Interviewer: The target is a DUF3168 domain-containing protein from Pandoraea: MIEPLITGALAGIASGRVFNATAPANAQRPYAIFQKVGGQDASSLDGLAERMNARVQFVVWANTAKEAATVMRQVMVSLCGDELKGVPVGAPVGLHEPDTDWYGERLDISFWFTP

The starting nanobody, numbered sequentially, is: EVQLVESGGGLVQPGGSLRLSCAASGFTFPDYDWIHWVRRAPGKGEELVARIFIKRGFTYYADSVKGRFTISADISKNTAYLQMNSLRVEDTAVYYCARVRVYEDSSGNYVAEIHWGQGTLVTVSS

Designer: All structures and binding outcomes here are computed predictions, not measurements.

Interviewer: What does p.Trp34Met + p.Arg51Phe + p.Ala112Tyr do to the binder?

Designer: Trp34 contacts target Leu5, Gly8 and Glu83, while Ala112 grazes target Thr7 and Ala11. Arg51 hydrogen-bonds to target Ala9 and Ser78 and forms a salt bridge with Glu83. The candidate is a predicted loss, with no reliable pose. Phenylalanine cannot replace arginine's polar bonds, which may contribute.

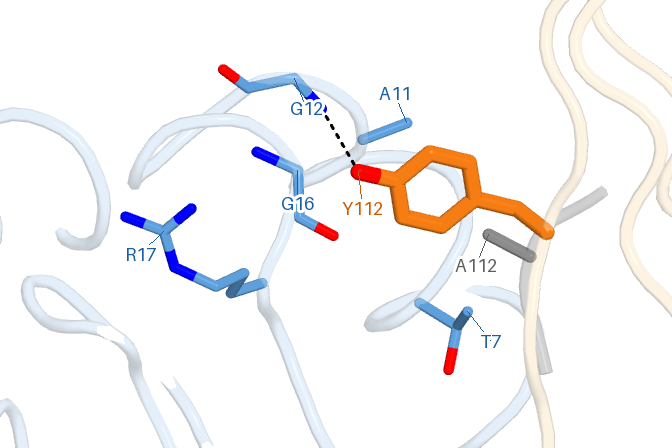
Substitution p.Ala112Tyr is shown with the old side chain gray, the new one orange and target residues, including Thr7 and Ala11, blue. Here and below, any dashes link polar atoms that lie close in one sampled model; the text goes by what most predictions agree on, which may be fewer bonds.

Interviewer: And p.Tyr32Pro + p.Arg51Lys?

Designer: Tyr32 rests on target Pro4 and Leu5, and Arg51 holds that polar network. The pair is predicted to weaken binding. Lys51 keeps only the salt bridge, and as the pose shifts, binder Pro32 and Trp34 disengage. Binder Lys66 gains a salt bridge to target Asp82, apparently too little compensation.

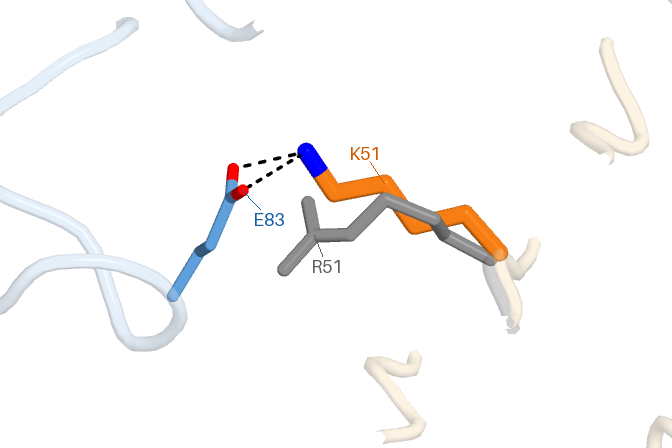
Substitution p.Arg51Lys appears beside target Glu83, with the old binder overlaid on the new pose.

Interviewer: What about p.Phe58Val + p.Tyr110Trp?

Designer: Phe58 touches target Glu83, and Tyr110 covers target Met1, Glu3 and Pro4. This is a predicted gain and becomes the reference, the design that further candidates build on. Both new residues keep those partners, although binder Trp34 and Phe53 lose their contacts with target Glu83. The larger indole may cover its patch better, but the contacts alone do not explain the gain.

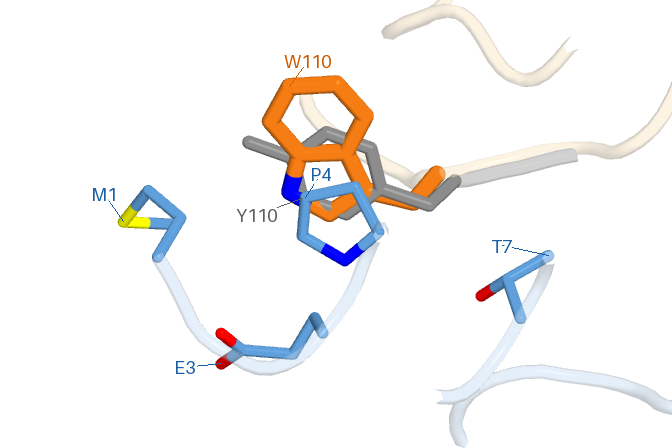
Substitution p.Tyr110Trp is shown with target Met1, Glu3, Pro4 and Thr7.

Interviewer: How does p.Phe53Tyr + p.Val58His + p.Trp110Val + p.Ile114Phe fare?

Designer: The old residues meet, respectively, target Leu5, Glu83, the N-terminal patch and Ala11. The predicted loss is large, and no dependable pose emerges. Shrinking one CDR3 side chain while enlarging another may spoil the fit.

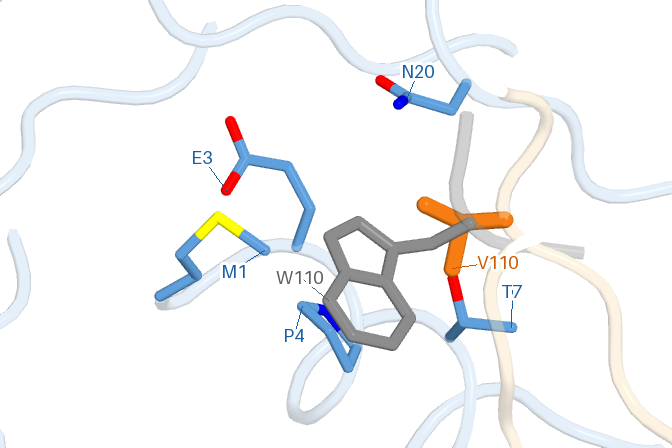
Substitution p.Trp110Val is drawn with target Met1, Glu3, Pro4, Thr7 and Asn20.

Interviewer: And p.Phe53Gly + p.Val58Leu + p.Trp110Val?

Designer: These positions again touch target Leu5, Glu83 and the N-terminal patch. The set is computed to be unfavorable. Leu58 keeps its partner, but Gly53 has no lasting contact, and Val110 reaches target Thr7 while giving up Met1. Removing two aromatic side chains probably leaves less surface buried.

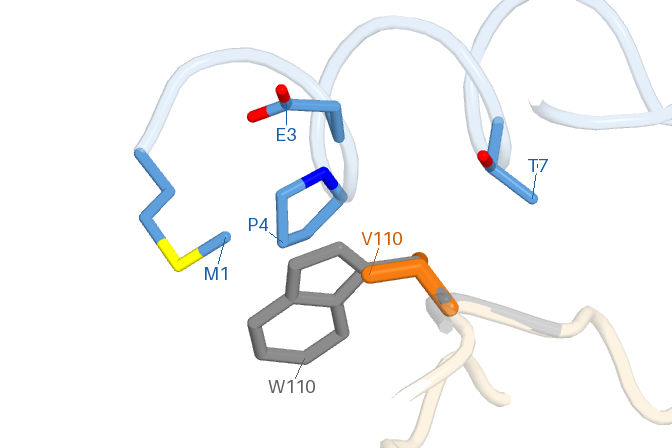
Substitution p.Trp110Val appears with target Met1, Glu3, Pro4 and Thr7.

Interviewer: What comes of p.Tyr32Thr + p.Trp34Arg + p.Ile114Thr?

Designer: Tyr32 lies against target Pro4 and Leu5, Trp34 against Leu5 and Gly8, and Ile114 against Ala11. The candidate is predicted to impair binding. Arg34 touches target Gly8 and pairs with Glu83, but Thr32 disengages, Thr114 only brushes its partner, and binder His36 loses its hydrogen bond to target Gly8. The added salt bridge seems not to repay the lost packing.

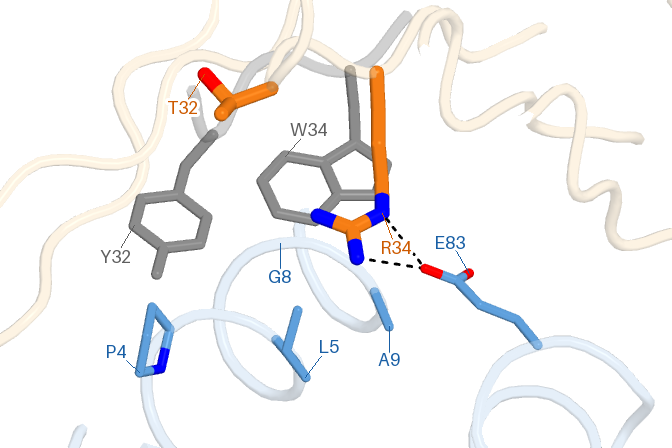
Substitutions p.Trp34Arg + p.Tyr32Thr are shown with target Pro4, Leu5, Gly8 and Glu83.

Interviewer: What about p.Arg51Ala + p.Val100Tyr + p.Val102Ser + p.Ile114Phe?

Designer: Arg51 bonds to target Ala9, Ser78 and Glu83. Val100 and Ile114 meet target Ala11, and Val102 meets target Pro4 and Thr7. This is computed to be strongly unfavorable, with no trustworthy pose. Plausibly, it removes a polar anchor while crowding target Ala11 with rings.

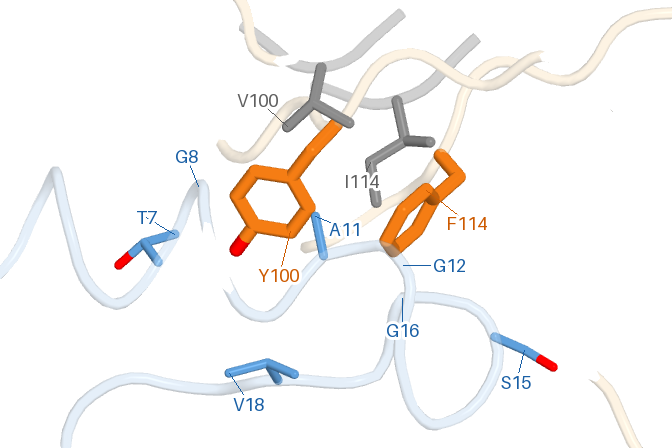
Substitutions p.Val100Tyr + p.Ile114Phe are overlaid on the earlier pose near target Gly8, Ala11 and Gly16.

Interviewer: And p.Arg51Lys + p.Phe53Arg + p.Val102Gln + p.Trp110Phe?

Designer: Besides the Arg51 network, these positions cover target Leu5, Pro4, Thr7, Met1 and Glu3. The set is predicted to weaken binding greatly. Its placement is too uncertain to read contacts, though polar side chains at binder positions 53 and 102 may suit this largely nonpolar surface poorly.

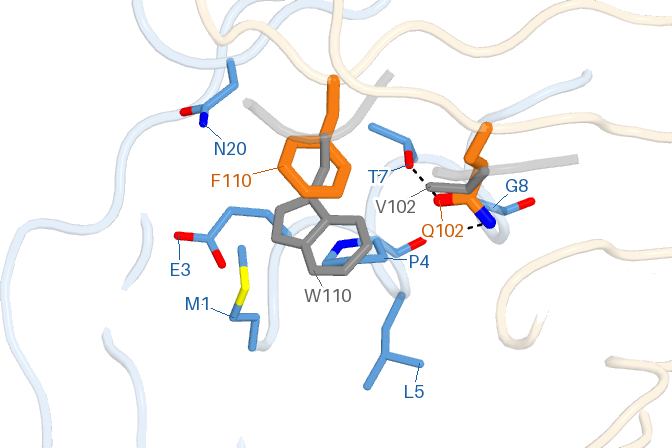
Substitutions p.Trp110Phe + p.Val102Gln appear with target Met1, Glu3, Pro4 and Thr7.

Interviewer: How about p.Tyr32Arg + p.Val102Ile?

Designer: Tyr32 contacts target Pro4 and Leu5, and Val102 contacts target Pro4 and Thr7. The result is a predicted loss. Ile102 adds target Gly8 to its partners, but Arg32 finds no stable contact. That extra touch may not offset losing the ring's packing here.

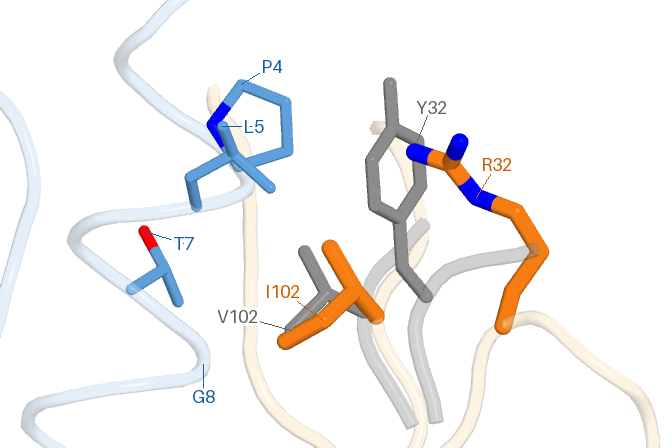
Substitutions p.Val102Ile + p.Tyr32Arg are drawn with target Pro4, Leu5, Thr7 and Gly8.

Interviewer: What does p.Trp34Asn + p.Phe53Tyr + p.Val111Thr do?

Designer: Trp34 sits on target Leu5 and Gly8, Phe53 on Leu5, and Val111 skims target Thr7. The candidate is predicted to strengthen binding and becomes the reference. Asn34 hydrogen-bonds to the target backbone at Gly8, while binder His36 loses its bond there. Tyr53 bonds to the backbone of target Leu5 and Ala9 and also touches Glu83, while Thr111 stays marginal. Polar groups may suit the backbone exposed by the helix's small residues, though no substitution is isolated.

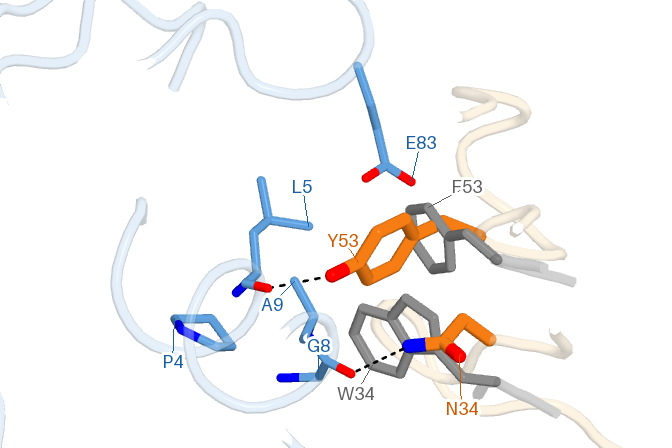
Substitutions p.Phe53Tyr + p.Trp34Asn are shown with target Leu5, Gly8, Ala9 and Glu83.

Interviewer: And p.Arg56Tyr + p.Trp110Tyr?

Designer: Arg56 only grazes target Leu5 and Thr114, while Trp110 covers target Met1, Glu3, Pro4 and Thr7. The pair is computed to be unfavorable. Tyr56 makes no persistent contact, and Tyr110 keeps the same partners. The contacts explain little, though the smaller ring or the lost charge could matter.

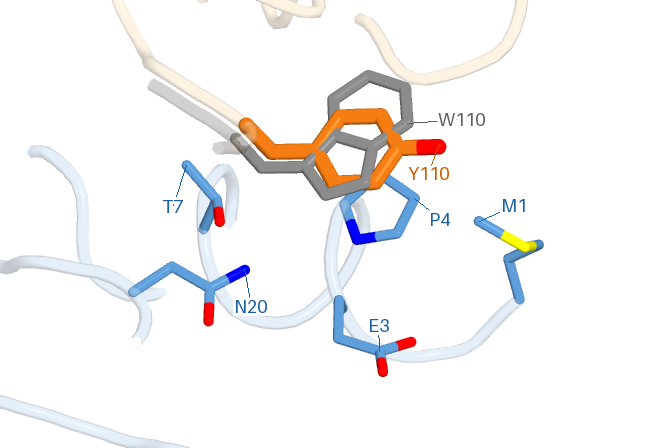
Substitution p.Trp110Tyr appears with target Met1, Glu3, Pro4, Thr7 and Asn20.

Interviewer: What about p.Tyr53Phe + p.Val58Phe + p.Thr111Val?

Designer: Tyr53 bonds to the target helix backbone, Val58 touches target Glu83, and Thr111 skims target Thr7. Predicted binding is essentially unchanged, so the reference stays. Phe53 loses the hydrogen bonds but lies against target Leu5, Gly8, Ala9 and Glu83, and Phe58 moves to target Leu5. Packing may therefore stand in for the hydroxyl's bonds.

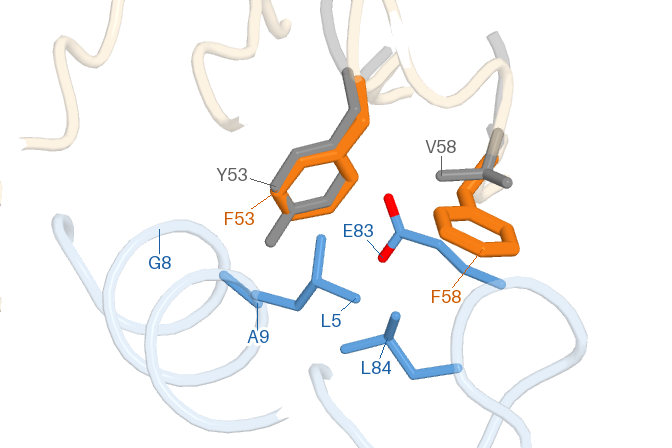
Substitutions p.Tyr53Phe + p.Val58Phe are drawn with target Leu5, Gly8, Ala9 and Glu83.

Interviewer: How does p.Asn34Phe + p.Tyr53Phe + p.Trp110Tyr fare?

Designer: Asn34 and Tyr53 bond to the target helix backbone, and Trp110 covers the N-terminal patch. This is predicted to impair binding. Both phenylalanines touch target Leu5 without hydrogen bonding, and Tyr110 loses target Thr7 but gains a backbone bond to Asn20. Among other rearrangements, binder Lys66 loses a salt bridge to target Asp82. The lost polar contacts and the smaller ring at binder position 110 may both contribute.

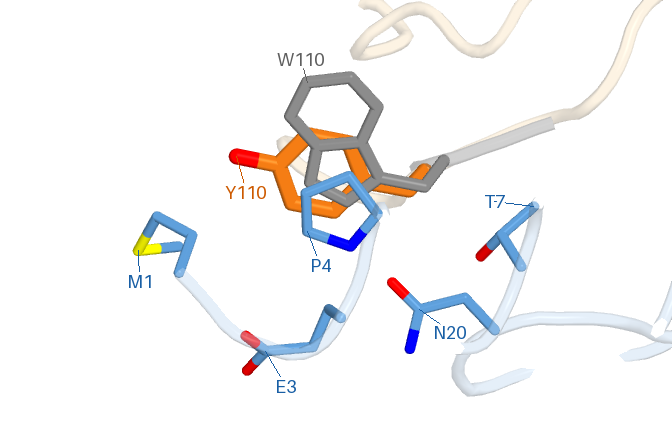
Substitution p.Trp110Tyr is shown with target Met1, Glu3, Pro4, Thr7 and Asn20.

Interviewer: And p.Pro30Lys + p.Tyr32Leu + p.Asn34His + p.Ala112Pro?

Designer: Pro30 has no regular partner, Tyr32 rests on target Pro4 and Leu5, Asn34 bonds to target Gly8, and Ala112 touches target Thr7. The set is predicted to improve binding and becomes the reference. In a shifted pose, His34 lies against target Gly8 and hydrogen-bonds to Glu83. Pro112 keeps its partner, while Lys30 and Leu32 make no lasting contact. Binder His36 regains its bond to target Gly8 and adds packing with Ala9 and Ala11, although binder Tyr53 loses its backbone bonds. Histidine may link the target's helix and loop, and proline may stiffen CDR3, but their shares cannot be separated.

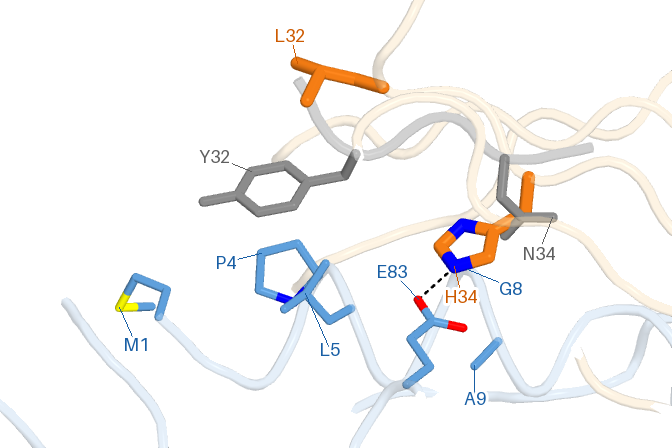
Substitutions p.Asn34His + p.Tyr32Leu appear with target Pro4, Leu5, Gly8 and Glu83.

Interviewer: What comes of p.Arg56Tyr + p.Val100Trp + p.Val102Tyr?

Designer: Arg56 now bonds to the backbone of target Glu83, Val100 meets target Ala11, and Val102 meets target Pro4 and Thr7. A large predicted loss follows, without a credible pose. Big rings probably do not fit where the valines sit against the helix.

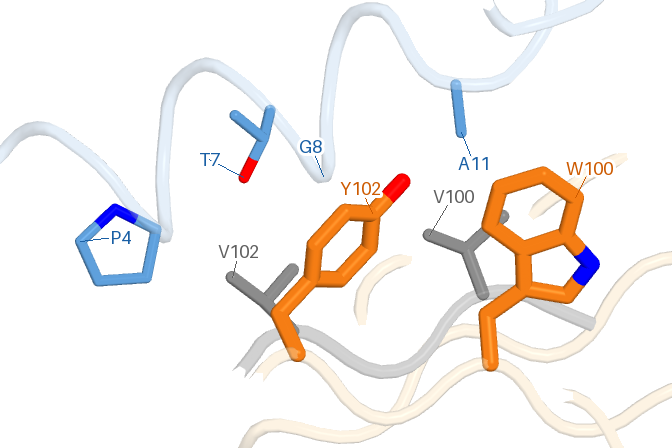
Substitutions p.Val102Tyr + p.Val100Trp are drawn with target Pro4, Thr7, Gly8 and Ala11.

Interviewer: What about p.His34Arg + p.Arg51Trp + p.Val58His + p.Trp110Val?

Designer: His34, Arg51 and Val58 converge on target Glu83, while Trp110 covers the N-terminal patch and makes backbone bonds to target Thr7 and Asn20. The candidate is computed to be highly unfavorable and cannot be placed reliably. Disturbing both regions at once is a likely cause.

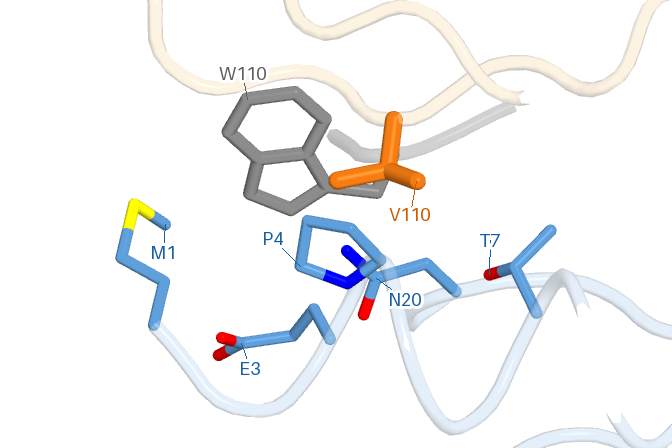
Substitution p.Trp110Val is shown with target Met1, Glu3, Pro4, Thr7 and Asn20.

Interviewer: Which design is best overall?

Designer: The one carrying p.Pro30Lys + p.Tyr32Leu + p.Trp34His + p.Phe53Tyr + p.Phe58Val + p.Tyr110Trp + p.Val111Thr + p.Ala112Pro. It is a large predicted gain over the start, with moderate confidence in the modelled interface.

Its sequence is: EVQLVESGGGLVQPGGSLRLSCAASGFTFKDLDHIHWVRRAPGKGEELVARIYIKRGVTYYADSVKGRFTISADISKNTAYLQMNSLRVEDTAVYYCARVRVYEDSSGNWTPEIHWGQGTLVTVSS

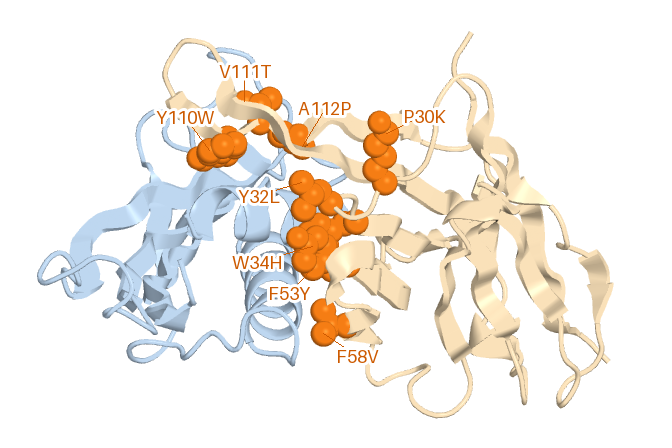
The whole complex shows the target in pale blue, the binder in pale orange and side chains that differ from the start as orange spheres.

Interviewer: What does this target want from a binder?

Designer: The predictions favor a polar anchor beside a closely fitted helix, though substitutions always come in groups, so individual roles are inferred. Binder Arg51 ties together target Ala9, Ser78 and Glu83, supported around that glutamate by binder His34, Arg56, Val58 and an aromatic ring at position 53. Binder His36 bonds to the backbone of target Gly8 and Gly12, while binder Glu46 engages target Ser15 and binder Tyr60 covers target Val77 and Ser78.

In CDR3, the predictions favor tryptophan at 110 over the target's N-terminal patch, and compact aliphatic side chains at 100, 102 and 114. They disfavor combinations that put bulky rings at those three positions, shrink Trp110 or replace Arg51, even with lysine.